The surface this binder covered on a lytic transglycosylase domain-containing protein from Pseudomonadaceae was made of helices, short strands and nearby loops. The helices offered leucines and valines alongside several arginines, while the strands presented backbone groups available for hydrogen bonding.

The target sequence was: MTLGLALLSSGTAAALNLKGTVWEEASNQTCKVDPRLLYAVALVESKSYAGKVVTPNPLALNISDVGHHPKNKAAAEKLLSEGLKRTNAIAVGVMQISIRWNGSRVNKPSDLLDLRKNVFVGSQILCEMVAGQNDLELAIGRYHTPNPKLEAVARNYGQNVIRVWRRLMLLSEAQG

The 68-residue minibinder started as: MSRERPSFLGRRGDRIYAVLELPSPHGDGPSNFSPFRFYWDLERQALVEVDDEEFEEVIAEAEEERRR

Predicted starting complex, target first:
Amino acid sequence: MTLGLALLSSGTAAALNLKGTVWEEASNQTCKVDPRLLYAVALVESKSYAGKVVTPNPLALNISDVGHHPKNKAAAEKLLSEGLKRTNAIAVGVMQISIRWNGSRVNKPSDLLDLRKNVFVGSQILCEMVAGQNDLELAIGRYHTPNPKLEAVARNYGQNVIRVWRRLMLLSEAQG
Amino acid sequence: MSRERPSFLGRRGDRIYAVLELPSPHGDGPSNFSPFRFYWDLERQALVEVDDEEFEEVIAEAEEERRR
């Protein structure tokens, strides 16, 4: 999708549409997971505000359970580099990819500050969790909480993401 | 006993309004999800937060329409 937006013709409401986005691209390149589920995870993981406008944030960092929203990529890279000297308890980018659990999926941690790469890796992880579990709530929860000793935490996360996902589906299915 | 929150989806002009539950803003408390009232902005491809007054107007219009 270009930087600009395709305008809807008159007489239609503006329903949610992820065609041509990195969400659809990552879905198609992995297991055809619903792009709206990827967007739901990203919103839960990294939402940020610009005025009243809310989007998932490609530069979001969580370092030892402290969230950060650096102003630009250079600031994000510096903060990530400094954090890695102290810990691998770091989640990176728009889908908050865990270095501890998933760092081996990329050549270097800073690769995960790239929007397209981050969403692709997040989609791979989610696809693997869904493939390995019949219980969708738990499967989605394992994206955030892969530690098998923390099932209740995983299920709570999965339940919350599914609520977001369900509302995004309703928004995309509205006449518009 | 927990209760399901009602799902709202309503229309005003070219906008479709809804509620999501998203993690609360930054704070010292435990991680909680809270209501986020919004419409989808197609031009921005983003959620736009709606204040309570506007959202209540949209709800009132939707309820009035159903009574007709």

All structures and binding outcomes here were predictions, with no affinity measurements behind them. Each mutant was compared with the best design up to that point, called the parent sequence.

The first mutant combined L20M and W40M. Binder L20, on strand 2, had rested against target V164 and R167, and W40, on strand 3, against target L16 and Y39. Predicted affinity increased, and this became the parent sequence. M20 kept R167, while M40 met A15, L16 and L171. Binder L42 and Q45 also picked up target A15 and N17, respectively. Flexible methionines may have eased the fit, but this comparison could not separate the edits.

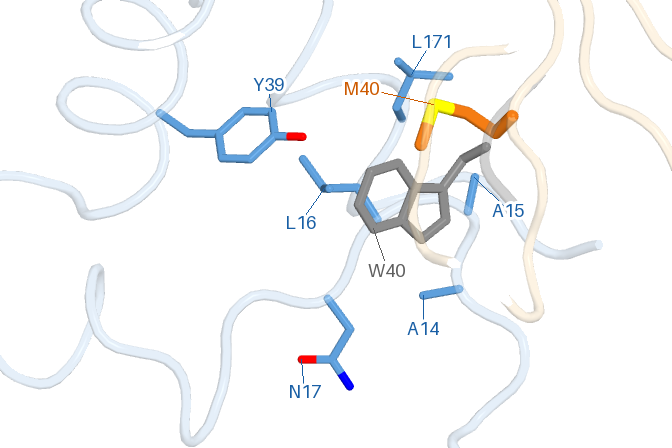
W40M near target A15, L16, Y39 and L171, with the old side chain gray, the new one orange and target residues blue. Here and below, any dashes link polar atoms that lie close in one sampled model; the description keeps to bonds found in a majority of the models.

R44Y changed a binder loop residue that only grazed target V53. The result was a predicted loss. The tyrosine made equally faint contact with target L7, and although new contacts appeared elsewhere, they did not explain the decline.

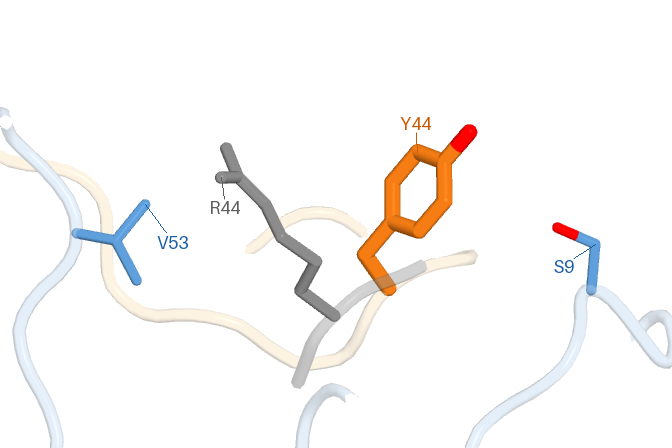
R44Y with target S9 and V53.

Next came F33K with D51E. Binder F33, on strand 3, had leaned on target V44 and N160, whereas loop residue D51 had no lasting partner. The pair was predicted to destabilize the complex. The binder shifted, K33 made no stable contact, and E51 formed a salt bridge with target K52. That charge pair probably could not repay the loss of aromatic packing.

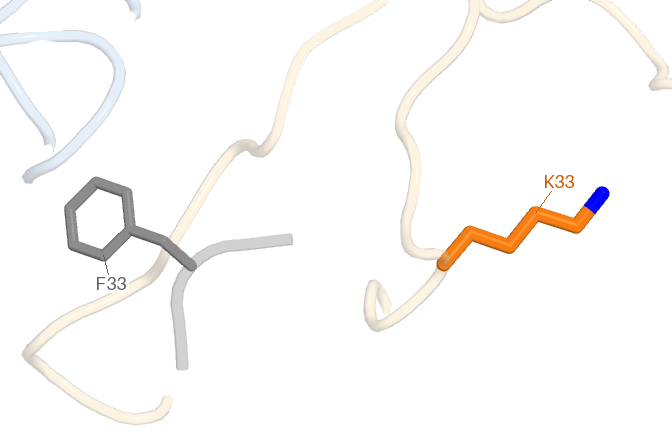
F33K, with the old binder superimposed on the new pose.

P23E, L42I and A46W were tried together. In the binder, P23 had touched target V44 and made a backbone hydrogen bond to K47, L42 had met target A15, and A46 had skimmed target V53 to T55. Predicted affinity decreased sharply, and the binder could no longer be placed reliably. Losing the rigid proline or crowding the strand with tryptophan were both plausible causes.

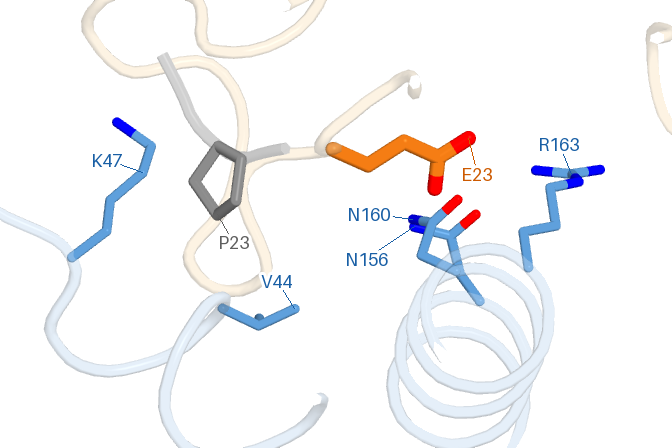
P23E overlaid on the parent pose, near target V44, K47 and N160.

E49V altered binder strand 4, where the glutamate lay against target Y49 and shared a backbone hydrogen bond with target K52. This single edit was predicted to be highly damaging, leaving no dependable binding arrangement. Valine can make the same backbone bond, so the side chain was the likely issue: short, branched and uncharged, it may have been a poor partner for the tyrosine and nearby lysine.

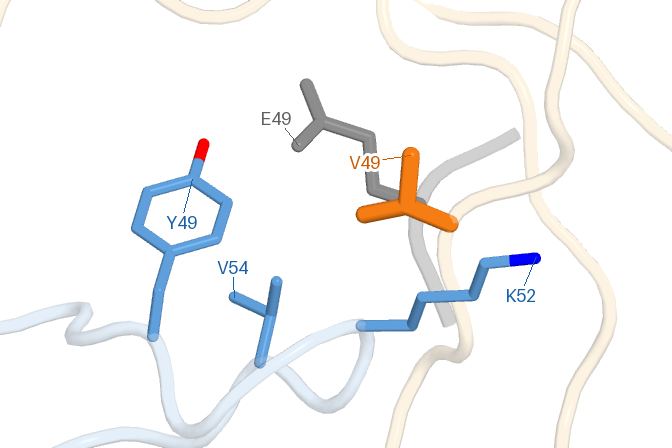
E49V beside target Y49, K52 and V54.

L22D replaced a leucine on binder strand 2 that nestled against target K47 and V164. A large predicted loss followed, with no trustworthy model of the complex. Despite the neighboring lysine, the site seemed to need hydrocarbon, and partly burying aspartate's charge would have been costly.

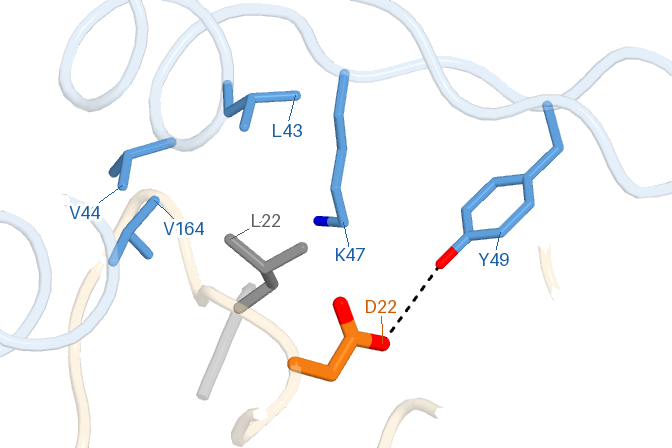
L22D among target L43, V44, K47 and V164.

Another mutant carried L9M, I16A and Q45R. Binder L9 had contacted target L170, I16 had touched target A15 and A174, and Q45 had hydrogen-bonded to the backbone of target N17. The trio was predicted to destabilize the complex severely. In a shifted pose, R45 kept its bond, but M9 and A16 lost steady contact, suggesting that reduced hydrophobic packing contributed.

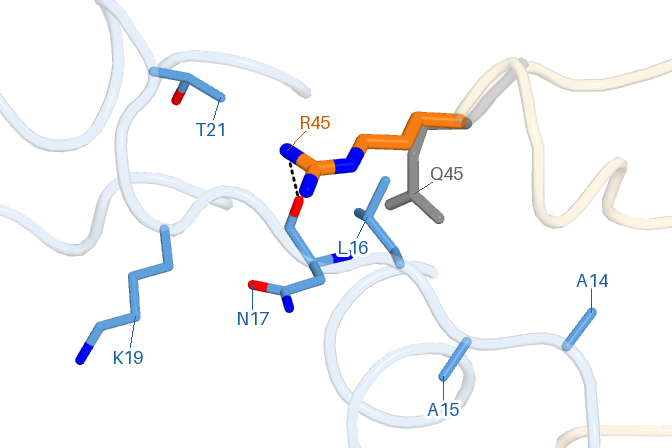
Q45R near target A15, L16 and N17.

A18Y was paired with E49F. Binder A18, on strand 2, had scarcely reached target R167, while E49 held target Y49 and K52. Predicted affinity fell steeply, and the binder's position became uncertain. Either ring might have been too bulky, although the earlier valine result made losing E49 a reasonable suspect.

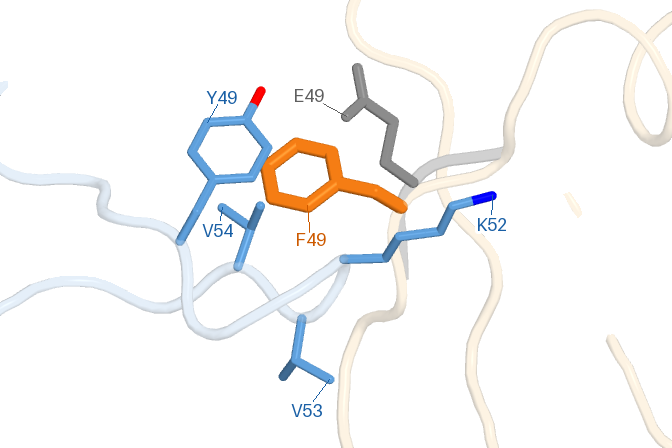
E49F overlaid on the parent pose, beside target Y49, K52 and V54.

I16N put a polar amide on binder strand 2, where isoleucine had met target A15 and A174. It was predicted to be damaging. N16 merely brushed target A13 and A14, and the binder lost hydrogen bonds to N17 and Q175 as well as packing against L171. The isoleucine probably helped hold these alanine-containing loops against the binder.

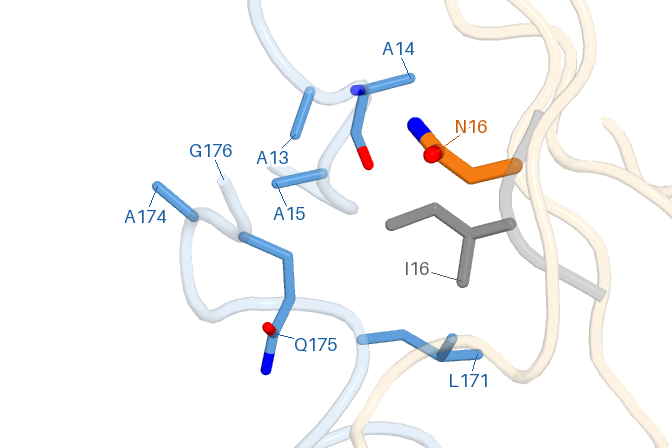
I16N with target A13, A14, A15 and A174.

F36W, Q45I and V48L spanned binder strands 3 and 4. F36 had covered target Y49 and V54, Q45 had bonded to target N17, and V48 had lain along target K52. The predicted loss was large, and no reliable pose emerged. Isoleucine could not supply glutamine's side-chain hydrogen bond, but the other edits may also have mattered.

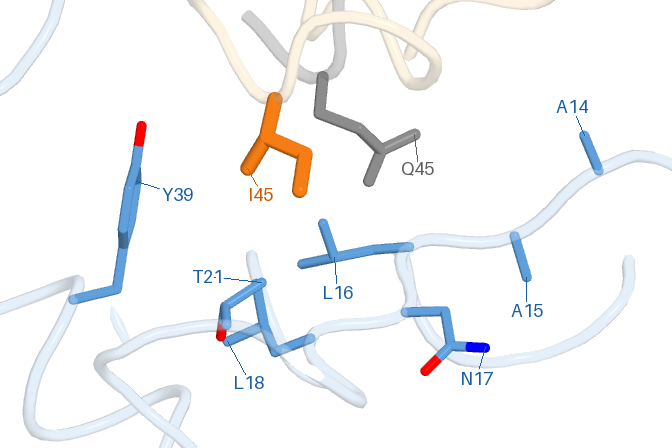
Q45I near target L16, N17 and Y39.

F36S, R44M and L47F came next. Binder F36 had met target Y49 and V54, R44 had grazed target V53, and L47 had touched target L43 while pairing its backbone with V54. The combination was predicted to be very damaging, with the binding geometry unresolved. A ring at position 47 might have disturbed the strand pairing, though that edit was never tried alone.

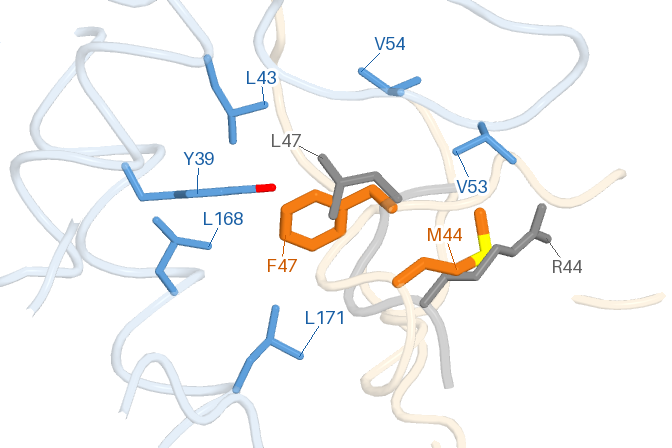
L47F and R44M among target Y39, L43, V53 and V54.

R11Y, M20I and E49W each changed a different binder strand. R11 had hydrogen-bonded to the backbone of target Q175, M20 had rested on target R167, and E49 had engaged target Y49 and K52. Predicted affinity decreased greatly. Without a credible pose the cause stayed open, but the result matched the other replacements of E49.

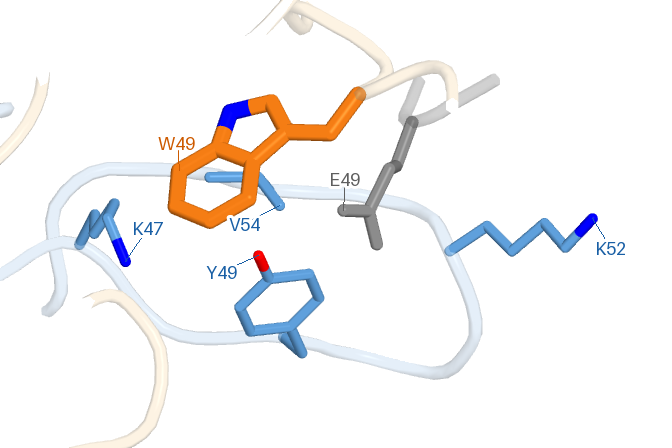
E49W overlaid on the parent pose, near target K47, Y49 and K52.

M40W restored the binder's original tryptophan where methionine touched target A15, L16 and L171. It was predicted to stabilize the complex and was carried forward. W40 kept those partners and added a hydrogen bond to the A15 backbone, so its broad ring and NH donor probably suited the site better. The new parent sequence differed from the start only by L20M, which marked that edit as a predicted gain in its own right.

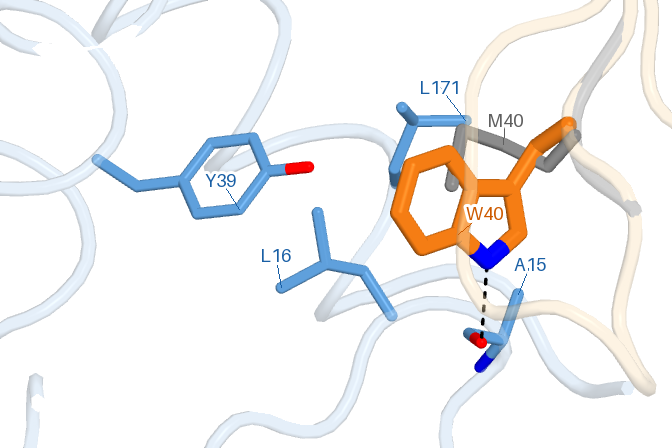
M40W with target A15, L16, Y39 and L171.

F8R, A18I and L42I were then combined. Binder loop residue F8 had lightly touched target R167, A18 had no persistent contact, and loop residue L42 had met target A15 and G176. The set was predicted to be advantageous, and all three entered the parent sequence. R8 had no steady partner, I42 kept the same neighbors, and I18 now reached target R167 and L171. Added hydrophobic contact with that helix was a plausible reason, although contacts also rearranged elsewhere and no edit was isolated.

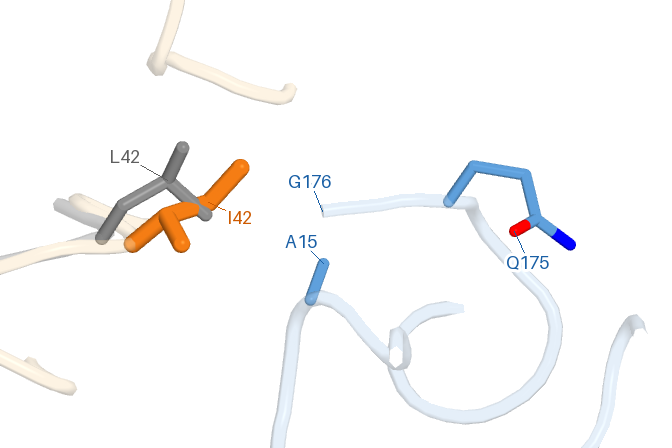
L42I beside target A15, Q175 and G176.

E21I came with N32H. Binder E21, on strand 2, had formed a salt bridge with target R163, while loop residue N32 had no regular contact. The edits were predicted to be tolerated, with essentially no change, and the parent sequence stayed. I21 only skimmed target N160 and V164, and H32 remained unengaged. The salt bridge apparently contributed little overall.

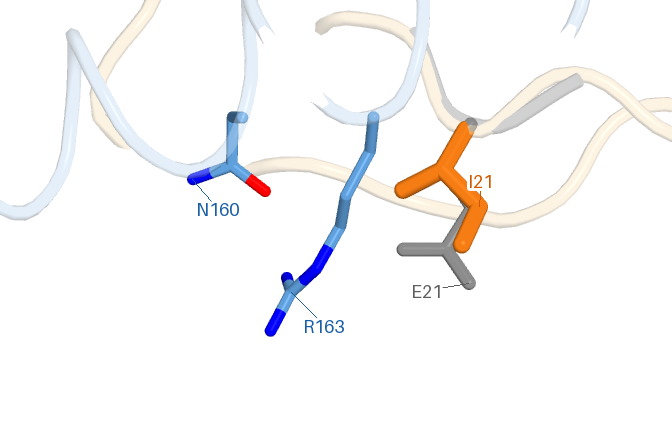
E21I near target N160 and R163.

S7R, I18Y and V48I followed. Binder S7 had brushed target L170, I18 had pressed against target R167 and L171, and V48 had contacted target K52. This mutant was predicted to destabilize the complex strongly and gave no convincing pose. Tyrosine may have been too large for position 18, though both times it appeared with other edits.

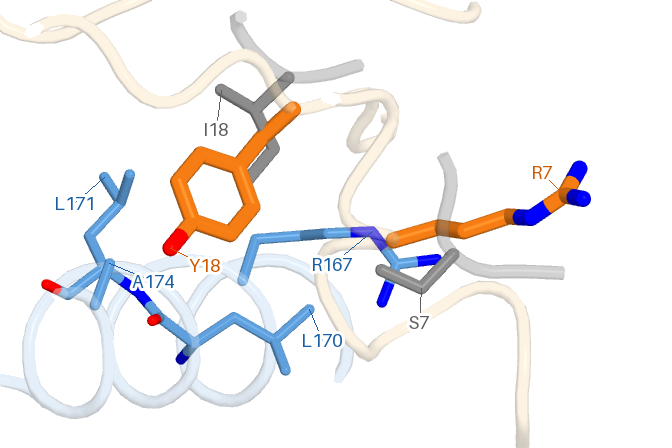
I18Y and S7R overlaid on the parent pose, near target R167, L170 and L171.

F36Q replaced a ring on binder strand 3 that by now made only glancing contact with target K47 and Y49. Predicted affinity was about unchanged, and the edit was not kept. Q36 still grazed Y49, suggesting that this position needed no aromatic ring in this parent sequence.

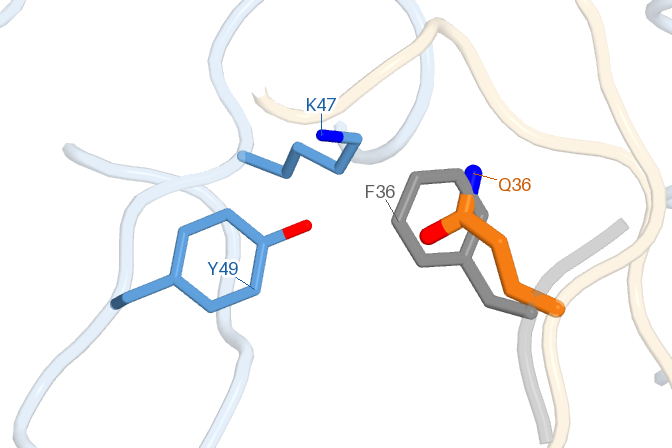
F36Q with target K47 and Y49.

The best design carried F8R, A18I, L20M and L42I, with W40 back in place, and showed a large predicted gain over the start.

Its sequence was: MSRERPSRLGRRGDRIYIVMELPSPHGDGPSNFSPFRFYWDIERQALVEVDDEEFEEVIAEAEEERRR

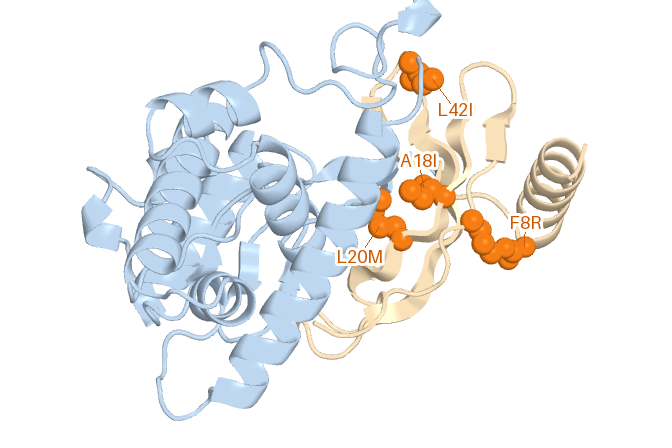
The final complex, with the target pale blue, the binder pale orange and side chains that differed from the start as orange spheres.

Overall, the predictions favored a binder with medium-sized hydrophobic side chains along strand 2, where I16, I18, M20 and L22 covered target V164, R167 and L171. They favored keeping binder P23 and aromatic F33 against target V44, and tryptophan at binder position 40 beside target A15 and L16. On strand 4, binder L47 and E49 paired with the target backbone, with glutamate preferred at 49, while Q45 supplied hydrogen bonds to a target loop. Binder positions 21, 32 and 36 looked more forgiving in the best design.

The clearest things to avoid in the binder were aspartate at 22, valine at 49, asparagine at 16 and tyrosine at 44. Aromatic rings at 18 or 49 also looked unfavorable for predicted affinity, though that evidence came only from combined edits.